# Fitting an antibody Fv to a KTSC domain-containing protein

The site on this KTSC domain-containing protein poses a mixed chemical problem. Aromatic and aliphatic side chains sit beside carboxylates on a largely helical surface, so a binder must cover nonpolar groups without leaving the charges stranded. None of these binders has been made or assayed; all structures and binding effects are computed.

Target sequence: MFFIPAARNTIKSSSVEQLEISPATNQALVTYKGGNQYLYSNIDEDAMFDVIFYNVKSFGKWVNDNCKTAGVACFPIAA

Starting Fv: VH: QVQLQESGPGLVAPSQSLSITCTVSGFSISRKYFNWVRQPPGKGLEWLGMIDYDGDTTYNSALKSRLSISKDNSKSQVFLKMNSLHTDDTARYYCARITGAKTDYWGQGTTVTVSS VL: DIVLTQSPASLSASVGETVTITCRASGNIGVNLAWYQQKQGKSPQLLVYYISFLADGVPSRFSGSGSGTQYSLKINSLQPDDFGSYYCQHFLDRKSTFGGGTKLEIK

Predicted starting complex, target first:
């Protein structure tokens, strides 16, 4: 599945450098400051609309609320 | 069984205000986005605005000064208000739910006629 | 704001034919382009979301495609149930618009 980058709306500083999503597969590819990258799977589909509508105000908060929850798998990506 | 049903005034005089209630059943509205859309007789669909699950709203730029969208999670209701009505505001008004990337459920709509 | 221009405004075709309806955007609209079918006197129904993904229950003879500013809905092997009006819609940067619609009539 093809990943699309999220755009920031209004953002203070954050631990997340880049957020990309694959909305049809409910996945996010998160690049943290420092360059570490993780793939998150089984994310709530309603969280995908926040990103594609450009309604995410903080990438760090979005990742904490939607990616760091029970049922969401996390896989590190080799650099 | 997800259901959305719009309820509005039917006939309204020009310069007055329009209020429409979308009553929702079959799911909790606290975690969903909702659209309001209208369709003048014989014409196409026009997006009016949207409310997110936090209650933040965005509106059609041409109509923004006359529109207000709100909701009441405890009553499972979403509201549309439009001020300073014109005869051009005559239309069928719909509320519609968004799930993920899909506008997947629409109400049947309610017709509002603006006439003196 | 983005303007979506649909063409043609109306179209006549026979059962079994393939038709294509287009939606042109006045600027890049990202990935959230949807298509709806509306039958006379009924509410719109979702056909396609994210440009090319079919909504549940939509037959595979419907397909969406496009990128940038040009998008298409293709209906293969038209059935009698396919006539009605079709609309594109986008969501971008906390705004949305609909195209002007295409009326599909059976010959």
């Amino acid at each position: 599945m093809f990943f699309i980058p999220a755009a920031r709306n209004t953002i203070k500083s954050s631990s997340v450098e880049q957020l990309e999503i694959s909305p049809a597969t409910n996945q996010a590819l998160v690049t943290y400051k420092g360059g570490n990258q993780y793939l998150y799977s089984n994310i709530d589909e309603d969280a995908m609309f926040d990103v594609i509508f450009y309604n995410v105000k903080s990438f760090g908060k979005w990742v904490n609320d939607n990616c760091k929850t029970a049922g969401v798998a996390c896989f590190p990506i080799a650099a | 069984q997800v259901q959305l049903q719009e309820s509005g005034p039917g006939l309204v005089a020009p310069s007055q205000s329009l209020s429409i209630t979308c009553t929702v059943s079959g799911f909790s509205i606290s975690r969903k986005y909702f659209n309001w859309v209208r369709q003048p007789p014989g014409k196409g669909l026009e997006w009016l605005g949207m409310i997110d699950y936090d209650g933040d709203t965005t509106y059609n730029s041409a109509l923004k000064s006359r529109l207000s969208i709100s909701k009441d999670n405890s009553k499972s209701q979403v509201f549309l208000k439009m001020n300073s009505l014109h005869t051009d505001d005559t239309a069928r008004y719909y509320c519609a739910r968004i799930t993920g990337a899909k506008t997947d459920y629409w109400g049947q709509g309610t017709t509002v006629t603006v006439s003196s | 704001d983005i303007v979506l221009t649909q063409s043609p405004a109306s179209l006549s075709a026979s059962v079994g034919e393939t038709v294509t309806i287009t939606c042109r955007a006045s600027g890049n609209i990202g990935v959230n382009l949807a298509w709806y079918q509306q039958k006379q006197g009924k509410s719109p129904q979702l056909l396609v979301y994210y440009i090319s993904f079919l909504a549940d229950g939509v037959p595979s003879r419907f397909s969406g495609s496009g990128s940038g500013t040009q998008y298409s809905l293709k209906i293969n092997s038209l059935q009698p149930d396919d006539f009605g009006s079709y609309y594109c819609q986008h969501f971008l940067d906390r705004k949305s618009t609909f195209g002007g619609g295409t009326k599909l009539e059976i010959k």

H: and L: mark the binder's heavy and light chains, and unprefixed residues belong to the target. Numbering is sequential along each chain. Each trial makes one mutation in the working design, the best so far, which is initially the starting Fv.

## The heavy-chain loops near D46 and D50

Trial 1 is H:G100W, in CDR-H3, where the glycine backbone hydrogen-bonds to D46. According to the prediction, it makes the binder worse at holding the target. The tryptophan lies against I52, but the pose shifts. H:R97 gains a salt bridge to D46 and H:L chain contacts rearrange, with L:Y50 reaching I4, while the H:D52 bond to N55 and the H:T99 and H:K102 contacts with E45 disappear. The large ring probably cannot fit the original arrangement.

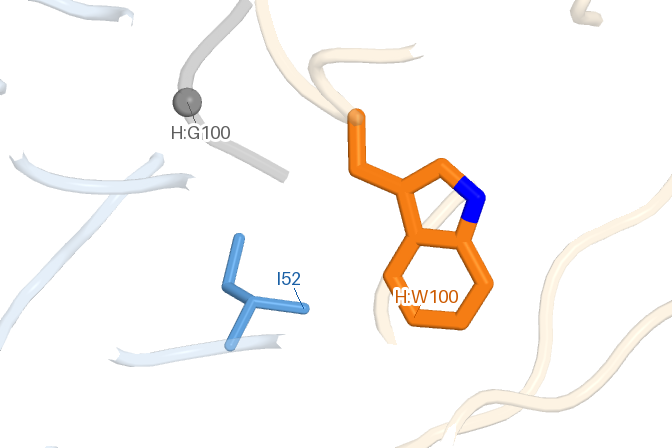
H:G100W near I52, with the old binder laid onto the new pose; close-ups show the old side chain gray, the new one orange and target residues blue. The close-ups each come from a single predicted structure, whose polar contacts are dashed; some don't hold up in repeat predictions, and the text doesn't count them.

Trial 2, H:K32R, replaces a CDR-H1 lysine that forms a salt bridge with D46. Against the working design, the variant is predicted to bind much more weakly. It has no reliable pose. Since the charge is retained, the broader guanidinium group may be the difficulty.

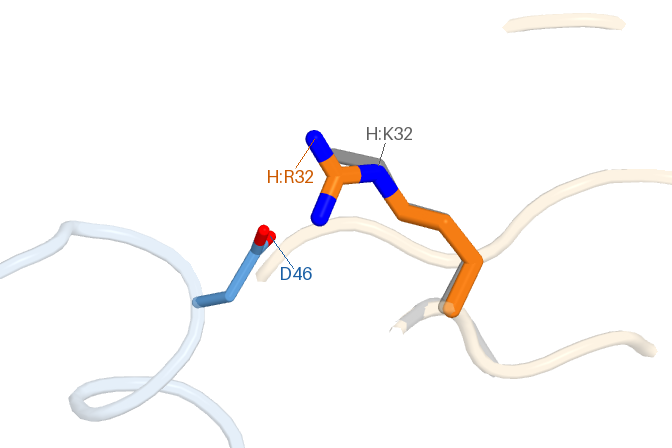
H:K32R near D46, with the variant laid onto the earlier design's pose.

Trial 3 is H:Y33F. This CDR-H1 tyrosine rests against F49 and F53 and hydrogen-bonds to D50 and N55. Predicted binding after the mutation is sharply reduced, and the binder's placement becomes uncertain. Only the hydroxyl is removed, which suggests that its hydrogen bonding matters.

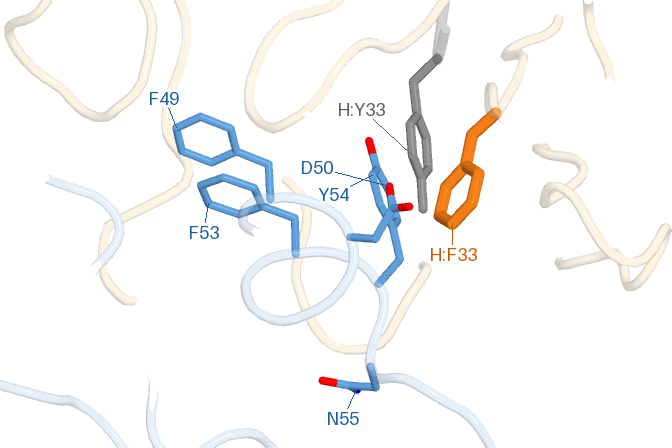
H:Y33F with F49, D50, F53, Y54 and N55.

## The light-chain edge and CDR-H3

Trial 4, L:Y50F, alters a CDR-L2 tyrosine that contacts P23 and I52. It yields a binder expected to grip less firmly than the working design, with no dependable pose. The tyrosine's contacts are nonpolar and do not explain why its hydroxyl should matter.

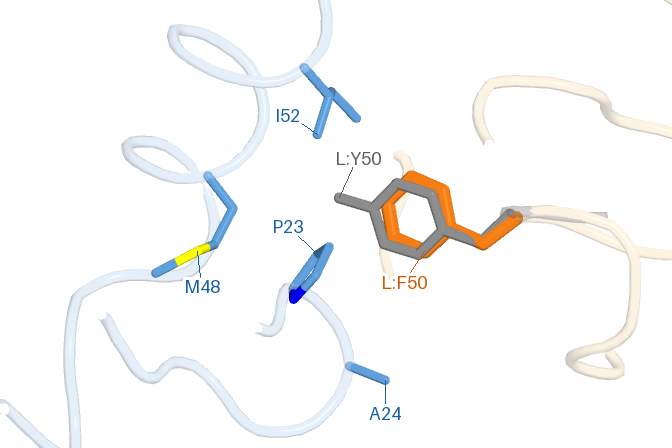
L:Y50F near P23, A24, M48 and I52, with the variant laid onto the earlier design's pose.

Trial 5, L:Y50K, puts lysine in the same spot against P23 and I52. The prediction makes this binder worse at holding the target, and its position is unresolved. A flexible, charged chain plausibly suits these neighbors poorly, although the phenylalanine result shows that a ring alone is not enough.

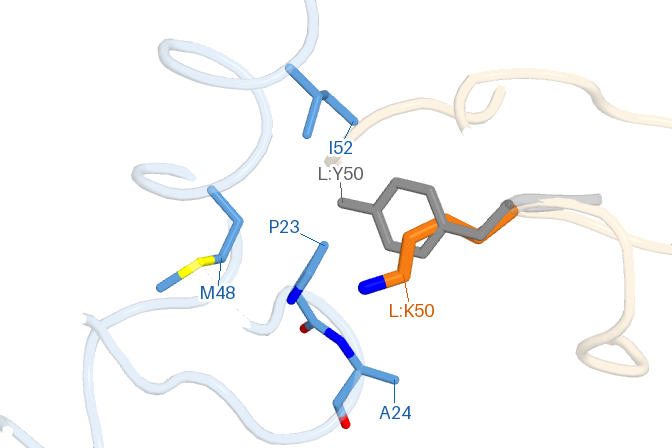
L:Y50K near P23, A24, M48 and I52, with the variant laid onto the earlier design's pose.

Trial 6 is H:I98N, at a CDR-H3 isoleucine that leans on F49. The variant is predicted to bind more tightly and becomes the working design. The asparagine only grazes D46 and F49, and H:T99 loosens its contact with E45. These contacts do not explain the gain, though a polar side chain may be easier to accommodate near D46.

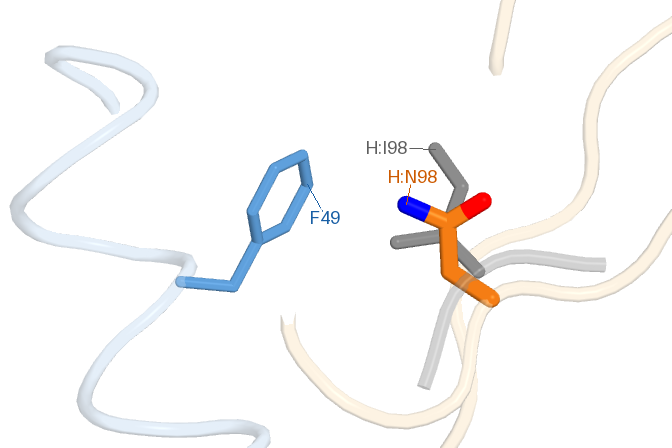
H:I98N beside F49.

Trial 7, L:V31N, changes a CDR-L1 valine that touches I4. Computed binding is greatly reduced, and no trustworthy pose emerges. An amide is probably a poor partner for isoleucine, but one peripheral contact hardly accounts for so large a drop.

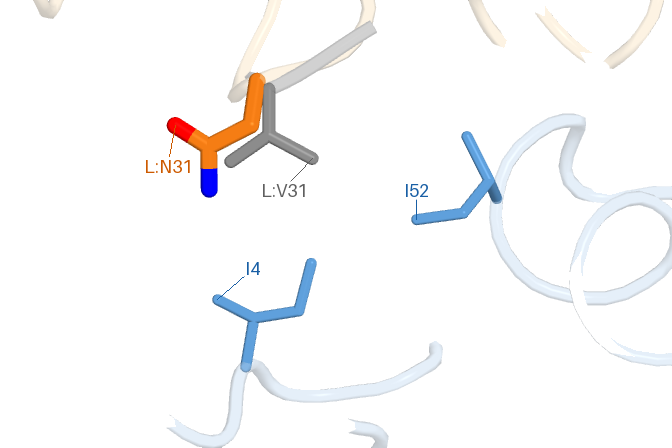
L:V31N near I4 and I52, with the variant laid onto the earlier design's pose.

Trial 8 is H:T99I, where the CDR-H3 threonine now just brushes E45 and D46. The resulting binder is modelled to grip less firmly. The isoleucine scarcely reaches F49, and the pose moves. H:K32, H:Y33 and H:N98 gain packing against D46, N55 and F49 respectively, but H:M50 leaves F49, H:T58 leaves F53 and H:D52 loses its bond to N55. The rearrangement seems to cost more than it returns.

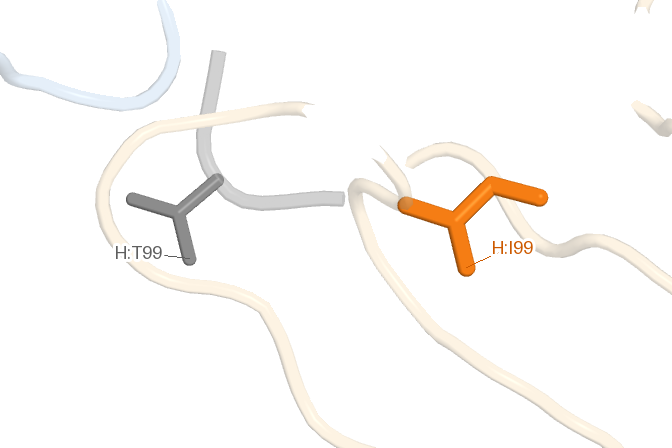
H:T99I, with the old binder laid onto the new pose and no target residue close enough to draw.

Trial 9, L:N32I, replaces a CDR-L1 asparagine lying against I52. According to the prediction, the binder is about as good as before at holding the target, so the mutation is not kept. Isoleucine touches both F49 and I52, while H:Y33 gains packing on D50 and H:T99 on E45. The position appears to accept either polarity, and added contacts bring no clear benefit.

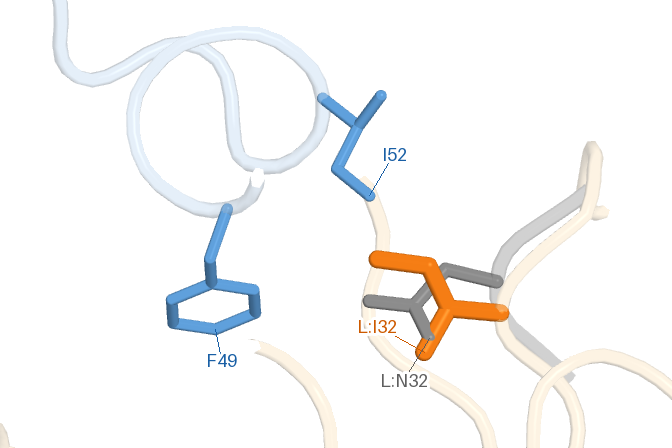
L:N32I with F49 and I52.

Trial 10, H:G100V, returns to the glycine whose backbone bonds to D46. Compared with the working design, the variant is expected to bind more weakly. Valine meets E45 in a shifted pose. H:Y33 now lies against D50 and Y54, and H:N35 bonds to Y54, but H:Y33 loses F49, F53 and its hydrogen bond to D50. Both replacements displace the binder, suggesting that this loop needs glycine's small size or backbone freedom.

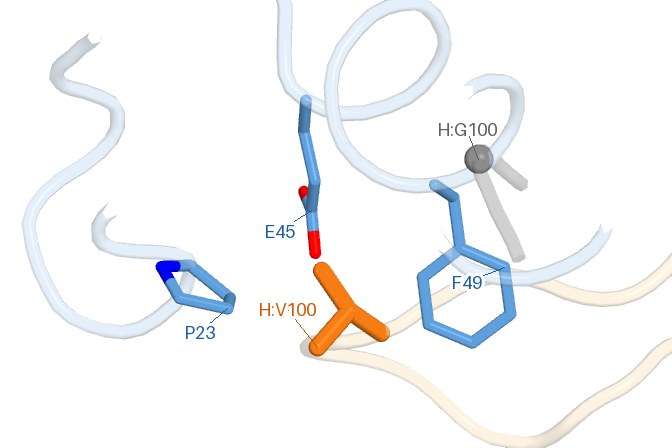
H:G100V with P23, E45 and F49, the old binder laid onto the new pose.

## The aromatic patch and its surroundings

Trial 11 is L:R94Y, in CDR-L3. The arginine makes a backbone-to-backbone hydrogen bond with F53, contacts F53 and Y54, and bonds to N55, while sitting near the like charge of K57. Predicted binding falls steeply, and the complex has no well-defined arrangement. Any relief from charge repulsion is probably outweighed by losing arginine's reach and hydrogen-bond donors.

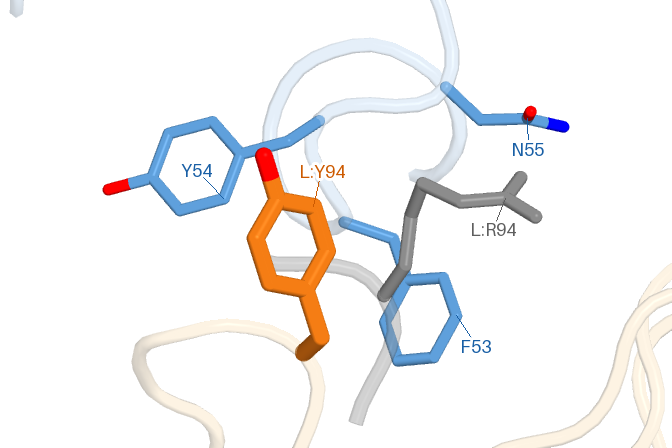
L:R94Y with F53, Y54 and N55.

Trial 12 repeats L:Y50F, now alongside H:I98N, where the tyrosine touches A24 as well as P23 and I52. It yields a binder predicted to grip far less firmly than the working design, again without a reliable pose. The preference for tyrosine holds in both backgrounds, though its cause remains unclear.

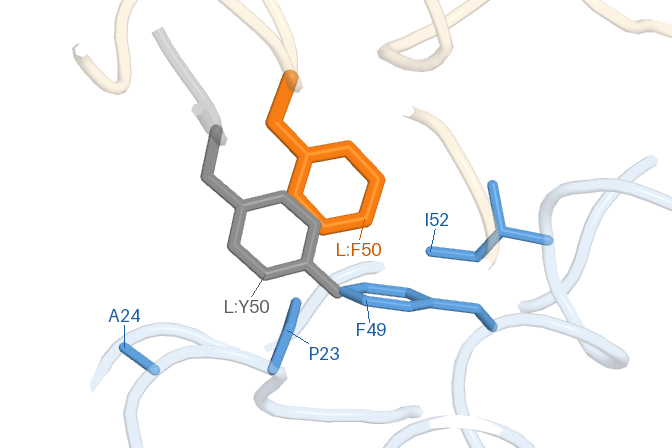
L:Y50F with P23, A24, F49 and I52.

Trial 13, H:Y33W, enlarges the ring that spans F49 and F53 and bonds to D50 and N55. The prediction makes the binder much worse at holding the target and leaves its placement in doubt. Indole can donate a hydrogen bond, but presumably not from where the tyrosine hydroxyl sits.

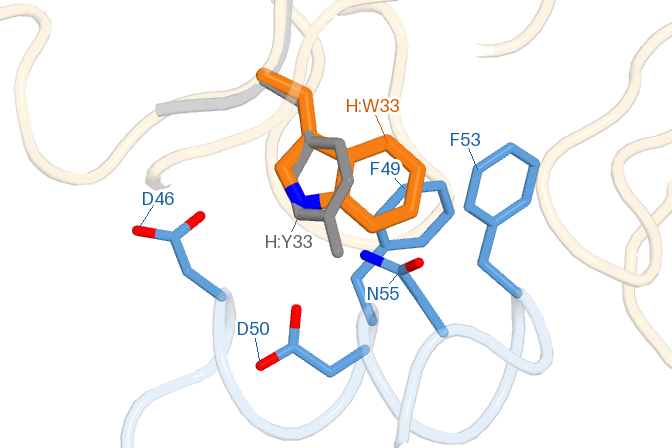
H:Y33W near D46, F49, D50, F53 and N55, with the variant laid onto the earlier design's pose.

Trial 14, H:Y33D, exchanges that same ring and hydroxyl for a short carboxylate. The variant is computed to bind far more weakly, with no convincing pose. Aspartate offers little nonpolar surface and may repel D50. Together, the three replacements suggest that this pocket needs both tyrosine's shape and its hydroxyl.

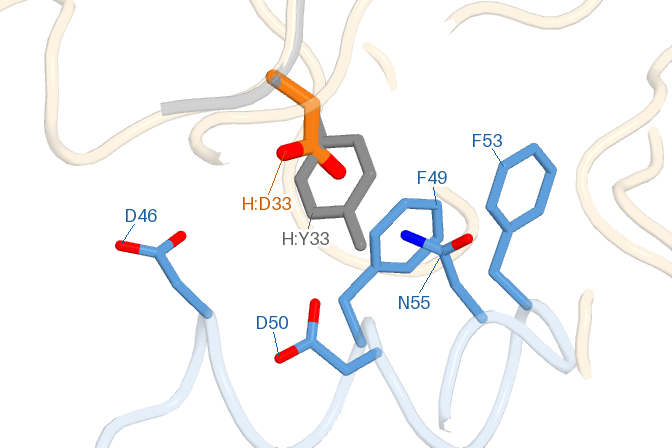
H:Y33D near D46, F49, D50, F53 and N55, with the variant laid onto the earlier design's pose.

Trial 15 is H:T58S, at a CDR-H2 threonine resting on F53. Binding after the mutation is reduced, in the model. Serine makes only glancing contact with F53, although H:Y33 gains packing on D50. The missing methyl group likely helped cover the F53 ring.

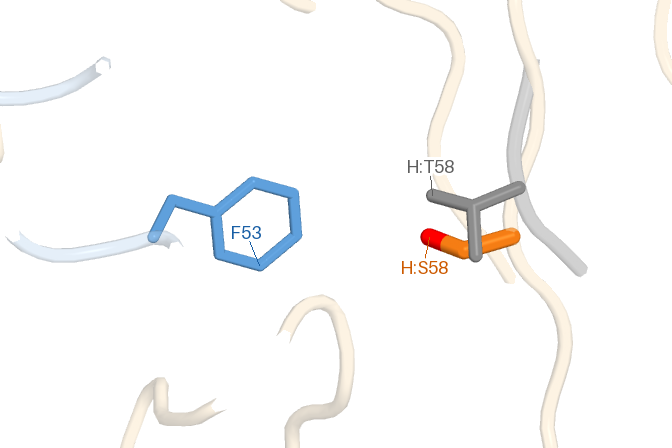
H:T58S beside F53.

## CDR-H2 and the polar rim

Trial 16, H:Y53R, replaces a tyrosine that touches and hydrogen-bonds to D50. It yields a binder predicted to grip more firmly, and the mutation is carried forward. Arginine runs along D46 and A47, forms a salt bridge with D50 and bonds to N66. Elsewhere, H:D52 and H:D54 gain salt bridges to K57 and L:D93 gains a backbone bond to F53, while H:T58 releases F53 and L:Y50 releases A24. A long cation plausibly suits this acidic rim better than a neutral phenol.

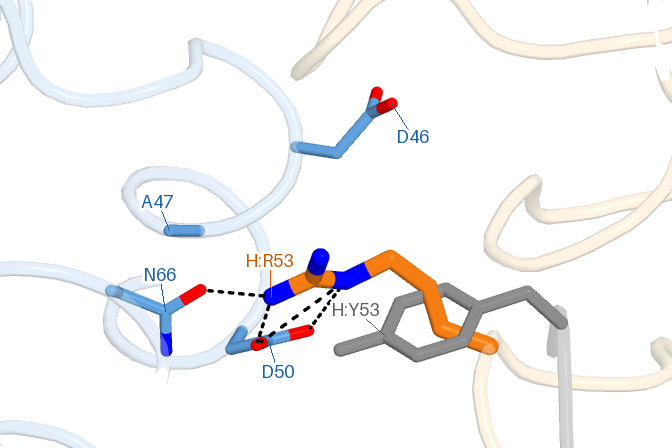
H:Y53R with D46, A47, D50 and N66.

Trial 17 is H:D52N, where the aspartate bonds to N55 and pairs with K57. According to the prediction, it makes the binder worse at holding the target. Asparagine keeps only a faint contact with N55. H:D54 also loses K57, and H:R53 gives up A47 and N66 while gaining a salt bridge to D44. Regained contacts of H:T58 with F53 and L:V31 with I4 evidently do not compensate. The carboxylate probably helps organize this loop's polar network.

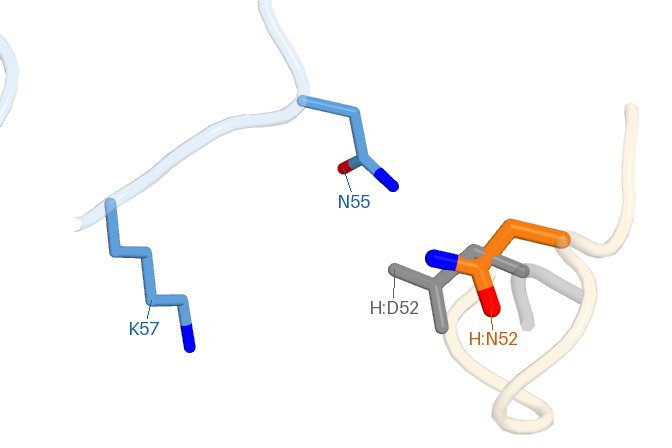
H:D52N with N55 and K57.

## The interface as a whole

The best design carries H:I98N and H:Y53R. It is predicted to bind far better than the starting Fv, and its modelled interface is moderately confident.

Final Fv: VH: QVQLQESGPGLVAPSQSLSITCTVSGFSISRKYFNWVRQPPGKGLEWLGMIDRDGDTTYNSALKSRLSISKDNSKSQVFLKMNSLHTDDTARYYCARNTGAKTDYWGQGTTVTVSS VL: DIVLTQSPASLSASVGETVTITCRASGNIGVNLAWYQQKQGKSPQLLVYYISFLADGVPSRFSGSGSGTQYSLKINSLQPDDFGSYYCQHFLDRKSTFGGGTKLEIK

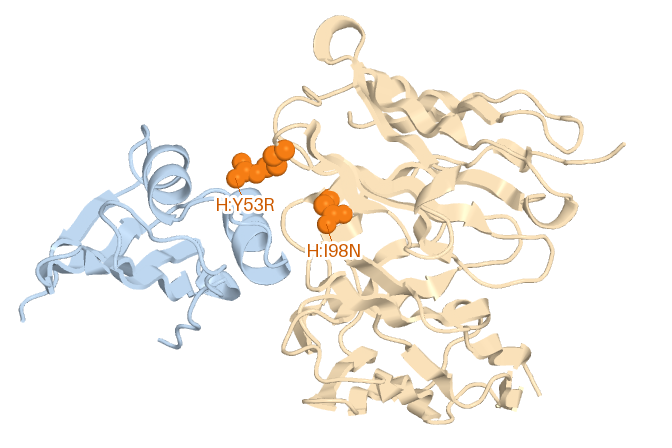
The final complex, with the target pale blue, the binder pale orange and side chains that differ from the start as orange spheres.

The predictions favor a nonpolar center ringed by matched charges. H:Y33, H:M50 and L:F91 cover F49 and F53, with tyrosine needed at H:33, probably because it also bonds to D50 and N55. On the acidic side, they favor lysine at H:32 for D46 and arginine at H:53 for D50, while H:K102 pairs with E45. Opposite K57 sit H:D52, H:D54 and H:D56, and H:52 does better with its charge intact.

In the light chain, the models prefer tyrosine at L:50 against P23 and I52, arginine at L:94 beside F53 and N55, and valine over asparagine at L:31, while L:32 tolerates asparagine or isoleucine. In CDR-H3 they favor asparagine at H:98, threonine at H:99 and glycine at H:100. They argue against adding bulk at H:99 or H:100, and against assuming that conservative swaps are safe: removing a hydroxyl, a methyl group or a charge can each weaken predicted binding.